Researcher: The binder covers a hydrophobic pocket on a peptidyl-prolyl cis-trans isomerase, along with the polar, charged rim around it.

The target is: MCIDPTKRYTATMNISHGETVLGDVVIALNAAVAPNTVNNFVSLARYHYYDGLTFHRIIPGFMCQGGDPEGSGRGGPGYRFADELPKQGQYQLGSLAMANAGPDTNGSQFFIISGPSGVGLPPSYSLFGQVVKGMDIIDTIEKAPTGSQDRPNPAVTMNSVVITEHDE

The starting antibody Fv is: VH: QVQLVQSGAEVKKPGASVKVSCKASGYTNALGYMHWVRQAPGQGLEWMGYITPFAGNAKYNEKFRGKATMTSDTSASTAYMELSSLRSDDTAVYYCARGDDNDPYLAYWGQGTTVTVSS VL: DIVMTQSPSTLSASVGDRVTITCKASQDVDKWLAWYQQKPGKAPKLLISDATSLESGVPSRFSGSGSGTEFTLTISSLQPDDFATYFCQQLLYVPTTFGQGTKLEIK

The predicted pose of the binder on its target:
Amino acid sequence: MCIDPTKRYTATMNISHGETVLGDVVIALNAAVAPNTVNNFVSLARYHYYDGLTFHRIIPGFMCQGGDPEGSGRGGPGYRFADELPKQGQYQLGSLAMANAGPDTNGSQFFIISGPSGVGLPPSYSLFGQVVKGMDIIDTIEKAPTGSQDRPNPAVTMNSVVITEHDE
Amino acid sequence: QVQLVQSGAEVKKPGASVKVSCKASGYTNALGYMHWVRQAPGQGLEWMGYITPFAGNAKYNEKFRGKATMTSDTSASTAYMELSSLRSDDTAVYYCARGDDNDPYLAYWGQGTTVTVSS
Amino acid sequence: DIVMTQSPSTLSASVGDRVTITCKASQDVDKWLAWYQQKPGKAPKLLISDATSLESGVPSRFSGSGSGTEFTLTISSLQPDDFATYFCQQLLYVPTTFGQGTKLEIK
Repeated sequence: MCIDPTKRYTATMNISHGETVLGDVVIALNAAVAPNTVNNFVSLARYHYYDGLTFHRIIPGFMCQGGDPEGSGRGGPGYRFADELPKQGQYQLGSLAMANAGPDTNGSQFFIISGPSGVGLPPSYSLFGQVVKGMDIIDTIEKAPTGSQDRPNPAVTMNSVVITEHDE
Repeated sequence: QVQLVQSGAEVKKPGASVKVSCKASGYTNALGYMHWVRQAPGQGLEWMGYITPFAGNAKYNEKFRGKATMTSDTSASTAYMELSSLRSDDTAVYYCARGDDNDPYLAYWGQGTTVTVSS
Repeated sequence: DIVMTQSPSTLSASVGDRVTITCKASQDVDKWLAWYQQKPGKAPKLLISDATSLESGVPSRFSGSGSGTEFTLTISSLQPDDFATYFCQQLLYVPTTFGQGTKLEIK
């Protein structure tokens, strides 16, 4: 485990739509509630795994999904790990949760809840973070034009994901 | 394992409507799509559109805009596709199909629902 | 709409033959291509995803190749269970479109 679960972690995600830099989204990571999931996210971010990856599936009123190195929905880091599920009703606008292919199949893909349909999700997705700055950027990318499988065109790119560790 | 079970065959007259159901069992992923694909007798496969059952968003092939209406009932794990103003050339087998949340390819198919439109 | 053109439309072959079915896209679809097998009265079965990736449970005699605008499904040694109709599908553009099908018949 590369994190100290007693410390506070934030992620700063720089986002572009096509060639236009939109700015930074700042995410509070909840290591106390989802230590293994936050450890996975922090580890991947520190290895620059997310740098240059996209939000490959964006559904208005619902969520923005990304973190797949293939941009296909099938990609991941070559391993899977167990869920750290919330209680029903804990998702909110700006929640970060892991996408999956069934129970205990977490890899690298995650989504950011951008609308009411996402807030109403059943508690089948590990909840591990909350947007604390830059929801206006999330609202902007939610409206991006999309093609097949709700893929944004032009692409919505995570230019970088930078982790900051804070003392309590 | 996901299984998709569709409603039974329908015989309709021109001008009527029909509503086909597709019930999912097994692991039901709230983030996934349900697609509808038609196959006219002796013909190939034709994508009609999809719905995101939990969000209720539907995306239609332009050819079927106004003809097909896709809805869902998440409490029943069931997707619906309704065809209006039926004509004889709407005679086909209608399939529902899906993948997992992270898989855009159609690995799971219903058994098909035959709709016959004749006068 | 992207037109997917399969060649040939009908193919007659014997058990043990190597067969090749080609799918041509009217525009570049990168690797976003699937192959399906369909037997009479049955739903299609996914064989190949991402142009080359064999789906779980599909026999290794099936393989896919290609990218961009030209794609090939190969059956290395035809078996009795392989007589069916085969479809390609592009998944990059809306509407997603299927090829017209290739019927593989016993010679």

Modeller: Every structure and outcome here is computed, with nothing measured in a lab. Numbering runs sequentially along each chain. Binder residues are marked heavy-chain or light-chain, and all others belong to the target.

Researcher: Heavy-chain Leu31 rests against Phe62, Phe111 and Tyr125, with a backbone hydrogen bond to Arg57. How does L31W compare with the parent sequence, our best so far?

Modeller: Its predicted affinity falls far short, and no reliable pose emerges. Tryptophan is probably too bulky for this aromatic pocket.

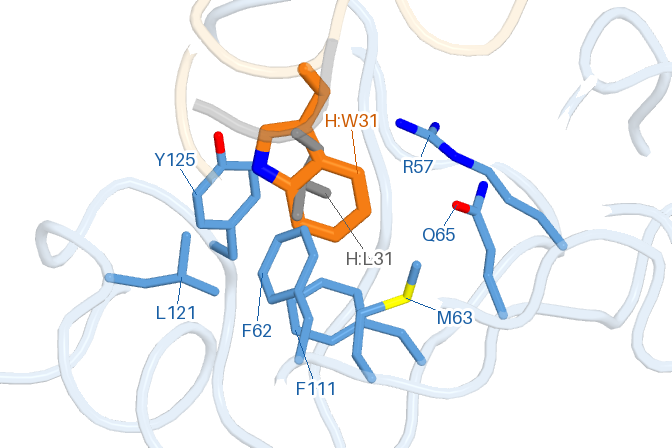
Heavy-chain L31W near Phe62, Phe111 and Tyr125, with the old side chain gray, the new orange and target residues blue. The close-ups each come from a single predicted structure, whose polar contacts are dashed; some don't hold up in repeat predictions, and the text doesn't count them.

Researcher: Heavy-chain Tyr50 hydrogen-bonds to Asp150, and the light-chain Leu91 backbone to Ser148. Would heavy-chain Y50G with light-chain L91E be preferred?

Modeller: No, the parent sequence is predicted to bind far better. The candidate cannot be placed confidently. Losing the tyrosine or adding an acid near Asp150 could be responsible.

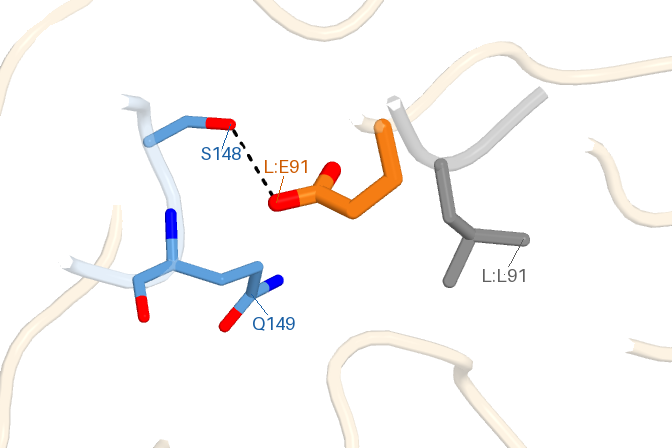
Light-chain L91E beside Ser148 and Gln149.

Researcher: Heavy-chain Asn102 hydrogen-bonds to Gln65 and the Asn100 backbone, while heavy-chain Pro104 touches Ser72 and Gln149. After N102T and P104A, does binding go down?

Modeller: No, it stays about level in the prediction, and the parent sequence stands. Threonine keeps the Gln65 bond and meets Arg57, and alanine still reaches Gln149, so small residues seem tolerated.

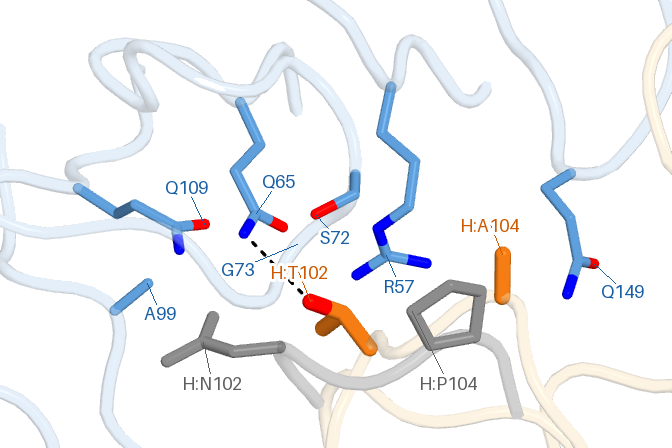
Heavy-chain N102T and P104A among Arg57, Gln65 and Gln149.

Researcher: So if I replace that same asparagine through heavy-chain N102Y, does binding drop?

Modeller: Yes, predicted binding drops. The ring contacts Arg57, Gly73, Ala99 and Gln109, but that apparently cannot make up for the lost hydrogen bonding to Gln65.

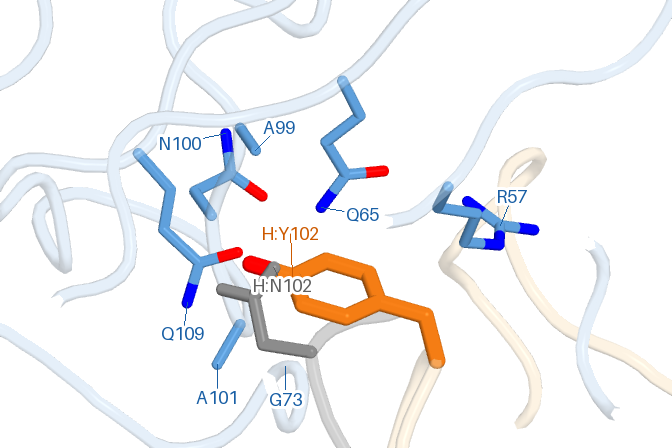
Heavy-chain N102Y among Arg57, Gln65 and Gln109.

Researcher: Heavy-chain Asn29 hydrogen-bonds to Tyr125, and light-chain Leu91 has its backbone bond to Ser148. Which way does binding move with heavy-chain N29D and light-chain L91V?

Modeller: Sharply downward, as modelled. Both bonds survive, though heavy-chain contacts with Pro103, Asn100 and Ser72 disappear. The loops may shift, but neither change can be singled out.

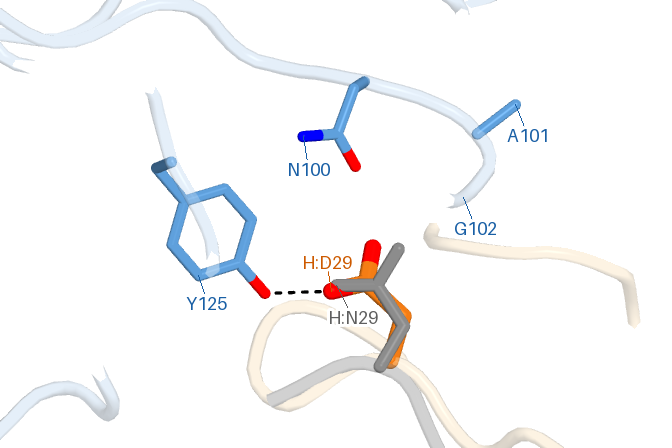
Heavy-chain N29D near Asn100 and Tyr125.

Researcher: Heavy-chain Phe54 lies against Phe62, Gly120, Leu121 and Pro122. What is expected from heavy-chain F54D, N29T and Y50F, which also replace partners of Tyr125 and Asp150?

Modeller: A large decrease in predicted affinity, with no dependable pose. Putting a charge on a hydrophobic patch and removing the hydroxyl that bonds to Asp150 are both plausible costs.

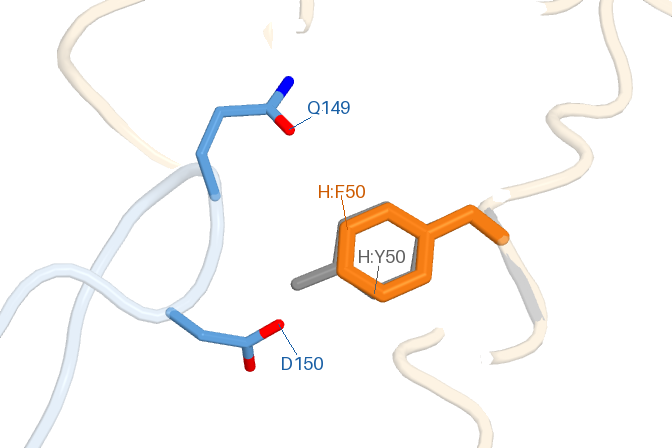
Heavy-chain Y50F near Gln149 and Asp150, laid onto the earlier design's pose.

Researcher: Light-chain Trp32 covers Gly71, Ser72 and Arg151, and heavy-chain Pro104 meets Ser72 and Gln149. How does light-chain W32N with heavy-chain P104Q compare?

Modeller: It falls short of the parent sequence in the prediction. Glutamine retains Gln149, but asparagine makes no lasting contact, so the broad tryptophan ring may be missed.

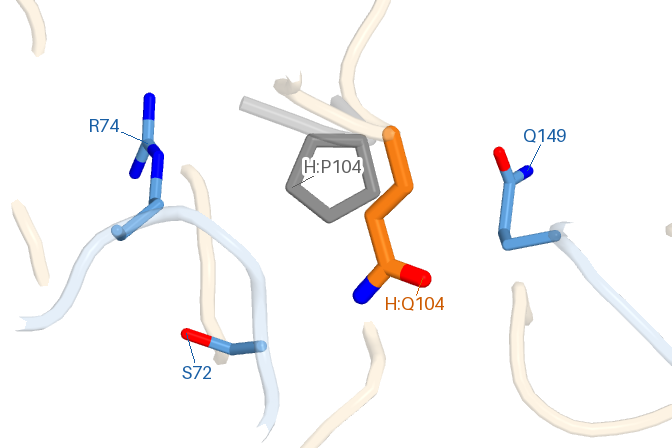
Heavy-chain P104Q near Ser72, Arg74 and Gln149.

Researcher: Heavy-chain Phe54 and Ala55 both touch Phe62, while light-chain Thr96 has no stable partner. Would heavy-chain F54Y and A55S with light-chain T96M be preferred?

Modeller: Yes, this candidate is predicted to bind better and becomes the parent sequence. Tyrosine and serine stay on Phe62, methionine reaches Ser148 and Gln149, and heavy-chain Thr52 gains Ile59 and Phe62. Fuller packing may explain it, though the credit cannot be divided.

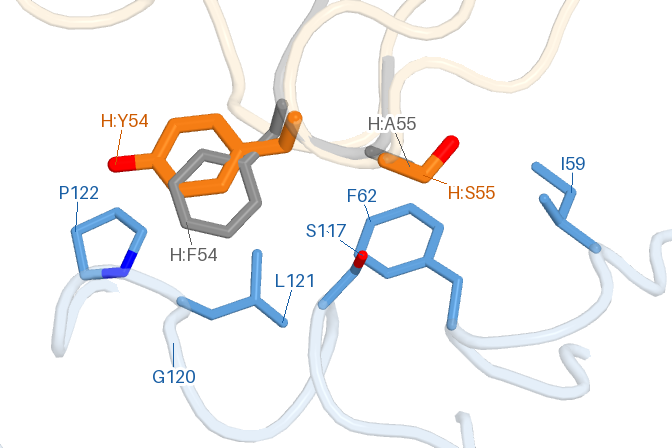
Heavy-chain F54Y and A55S beside Phe62, Leu121 and Pro122.

Researcher: Heavy-chain Tyr27 now rests on Gly102 and Pro103, and heavy-chain Pro104 on Gln149. After Y27L and P104L, does binding go down?

Modeller: Yes, computed binding goes down. Heavy-chain Leu104 adds backbone bonds to Ser72 and Gln149, but heavy-chain Leu27 loses touch and heavy-chain Tyr50 stops bonding to Asp150. The losses seem to outweigh the gains.

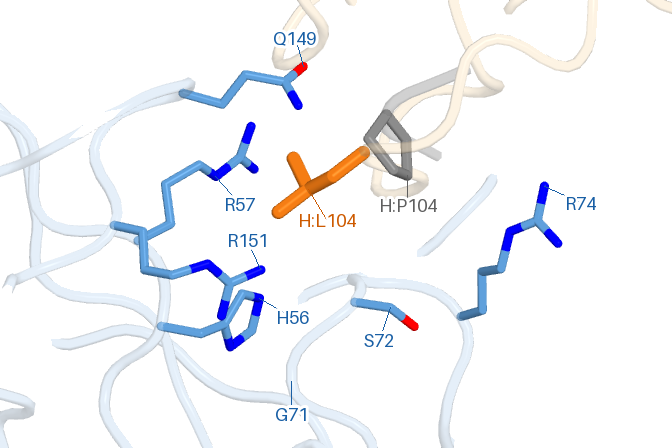
Heavy-chain P104L near Ser72 and Gln149.

Researcher: Heavy-chain Asn29 now only grazes Asn100, Ala101, Gly102 and Tyr125. If I introduce N29D alone, does binding drop?

Modeller: Yes, it is predicted to drop. Aspartate brushes only Tyr125, and light-chain Met96 loses Ser148. A charge may be poorly accommodated beside these uncharged residues.

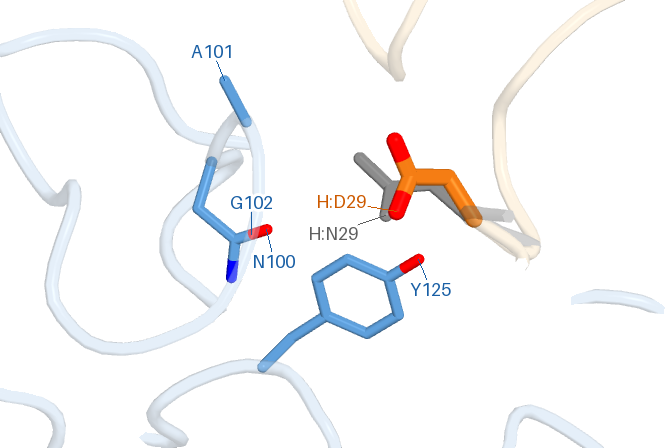
Heavy-chain N29D beside Asn100, Ala101, Gly102 and Tyr125.

Researcher: Heavy-chain Ser55 touches Phe62, and heavy-chain Asp103 forms a salt bridge with Arg74. Which direction do S55H and D103P take binding?

Modeller: Steeply downward in the prediction. Histidine adds hydrogen bonds to Ser117 and the Pro60 backbone, and proline meets Ser72, Gly73 and Gln149. However, the salt bridge goes and heavy-chain Tyr54 leaves Phe62, so lost charge pairing or crowding may dominate.

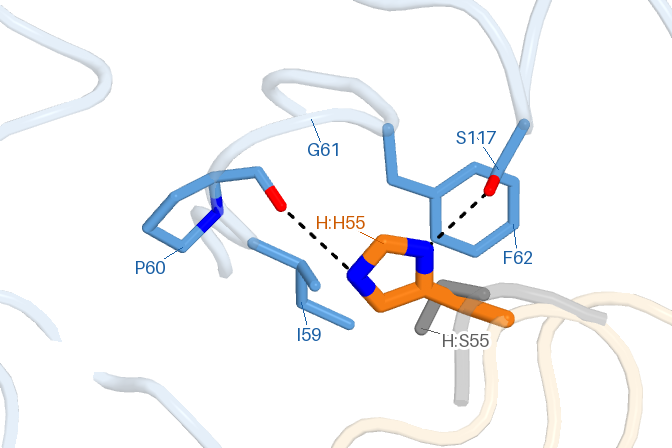
Heavy-chain S55H among Pro60, Phe62 and Ser117.

Researcher: What is expected from heavy-chain S55T alone, at that same Phe62 contact?

Modeller: A large decrease in modelled affinity. Threonine still touches Phe62, but heavy-chain Ala30 loses its packing against Pro122 and Tyr125. Even an extra methyl group seems to alter how the binder sits.

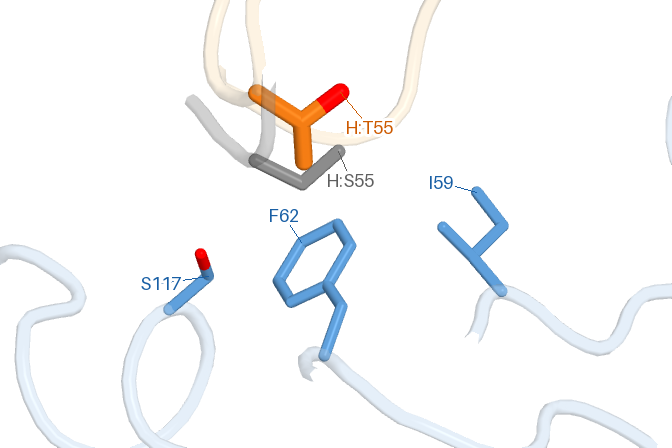
Heavy-chain S55T near Ile59, Phe62 and Ser117.

Researcher: Heavy-chain Asn29 grazes Tyr125 and the Asn100 loop, heavy-chain Asp101 hydrogen-bonds to Tyr125, and heavy-chain Tyr105 lies against Arg74. How do N29S, D101E and Y105H together compare?

Modeller: Predicted affinity falls short of the parent sequence. Glutamate touches Asn100 and Tyr125 without the hydrogen bond, while serine only skims Tyr125 and histidine Arg74. Any of these looser contacts could contribute.

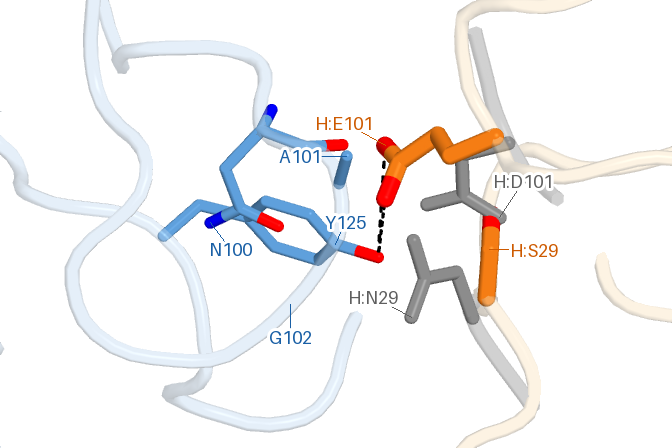
Heavy-chain D101E and N29S near Asn100 and Tyr125.

Researcher: Heavy-chain Gly32 has no lasting target contact, and light-chain Leu92 just brushes Ser148. Would heavy-chain G32A with light-chain L92K be preferred?

Modeller: Yes, it is predicted to bind better, and both changes enter the parent sequence. The contacts stay the same and do not explain the gain.

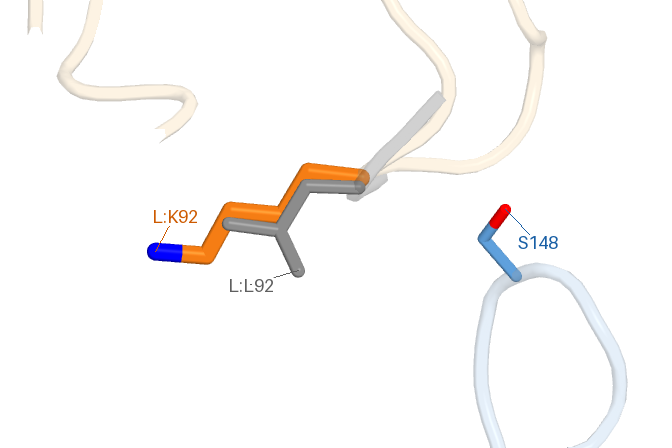
Light-chain L92K beside Ser148.

Researcher: Heavy-chain Tyr27 covers Gly102 and Pro103, and heavy-chain Leu31 sits among Phe62, Phe111, Leu121 and Tyr125. After Y27I and L31Y, does binding go down?

Modeller: Yes, far down, as computed. Isoleucine keeps only Pro103. The new tyrosine bonds to the Asn100 backbone but misses Phe111 and Leu121. As with tryptophan, a large ring may fit poorly, although that change is not isolated here.

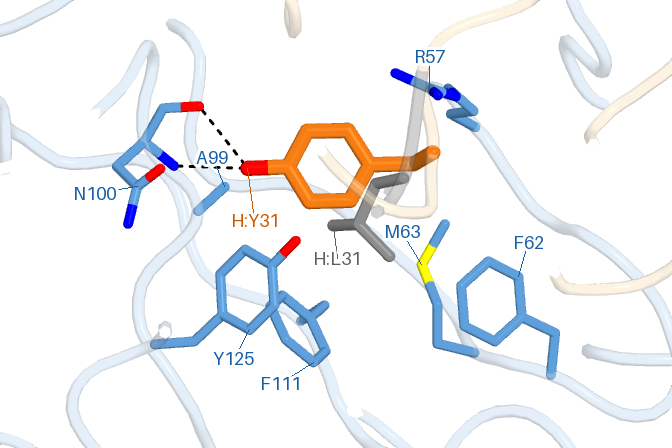
Heavy-chain L31Y among Phe62, Asn100, Phe111 and Tyr125.

Researcher: Light-chain Val94 touches Ser148. If I introduce V94L, does binding drop?

Modeller: No, predicted binding rises, and the change joins the parent sequence. Leucine spans Gly147 and Ser148, while heavy-chain Lys59 trades packing for a bond to the Gly147 backbone. The longer side chain probably covers this strand better.

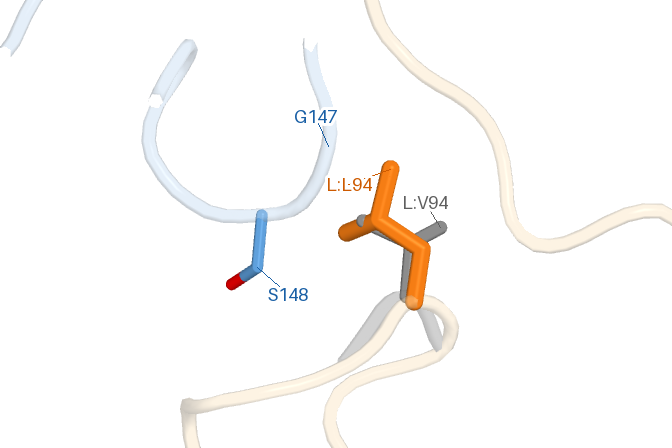
Light-chain V94L beside Gly147 and Ser148.

Researcher: Heavy-chain Asn102 bonds to Gln65, Arg74 and Asn100, heavy-chain Pro104 touches Gln149, and light-chain Met96 touches Ser148. Which way does binding move with heavy-chain N102T and P104G plus light-chain M96L?

Modeller: Neither way to speak of in the prediction, so the parent sequence stays. Threonine again holds Gln65 and meets Arg57, while glycine and leucine make only faint contact. A new salt bridge from light-chain Lys31 to Glu70 may offset the losses.

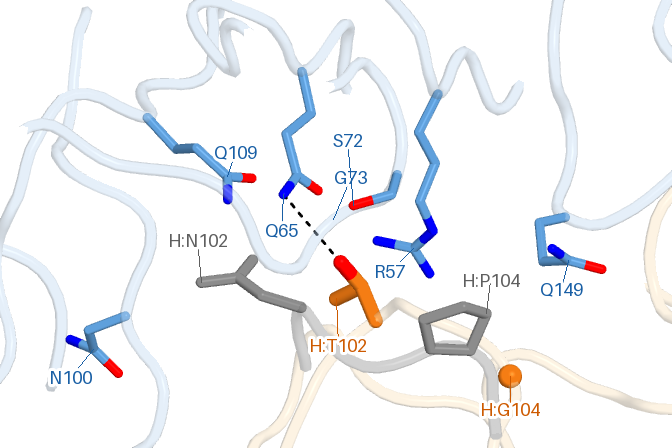
Heavy-chain N102T and P104G among Arg57, Gln65 and Gln149.

Researcher: Which design is best overall?

Modeller: The one carrying heavy-chain G32A, F54Y and A55S with light-chain L92K, V94L and T96M. It is predicted to bind far better than the start, with a confidently modelled interface.

Its sequence is: VH: QVQLVQSGAEVKKPGASVKVSCKASGYTNALAYMHWVRQAPGQGLEWMGYITPYSGNAKYNEKFRGKATMTSDTSASTAYMELSSLRSDDTAVYYCARGDDNDPYLAYWGQGTTVTVSS VL: DIVMTQSPSTLSASVGDRVTITCKASQDVDKWLAWYQQKPGKAPKLLISDATSLESGVPSRFSGSGSGTEFTLTISSLQPDDFATYFCQQLKYLPMTFGQGTKLEIK

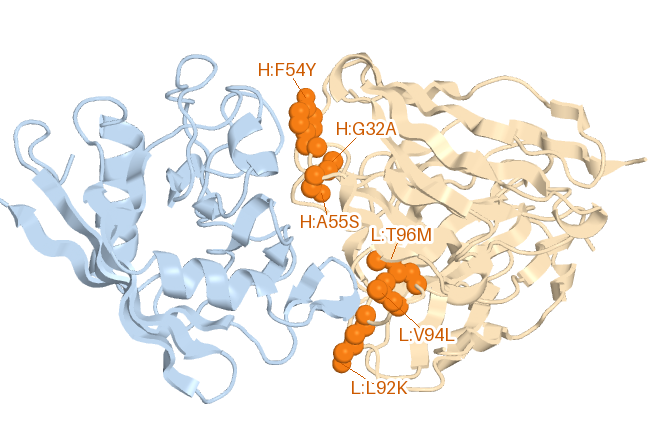
The final complex, with the target pale blue, the binder pale orange and side chains that differ from the start as orange spheres.

Researcher: What does this target want from a binder?

Modeller: In the pocket, the predictions favor leucine at heavy-chain 31, with an aromatic ring at heavy-chain 54 and a very small residue at heavy-chain 55 against Phe62. Heavy-chain 102 suits a compact hydrogen-bonding partner for Gln65.

Around the rim, the favored designs keep heavy-chain Tyr33, Tyr50 and Lys59 on Asp150, and heavy-chain Asp103 and light-chain Glu55 paired with Arg74. They also retain the rings of heavy-chain Tyr27 and light-chain Trp32, although none of these rim residues is changed alone. Along the Ser148 strand they favor longer hydrophobic side chains: light-chain Leu94 and possibly light-chain Met96.

They disfavor large rings at heavy-chain 31 and 102, branching or bulk at heavy-chain 55, and aspartate at heavy-chain 29. Added contacts seem to offer little when they disturb the pocket's fit or the rim's polar pairings.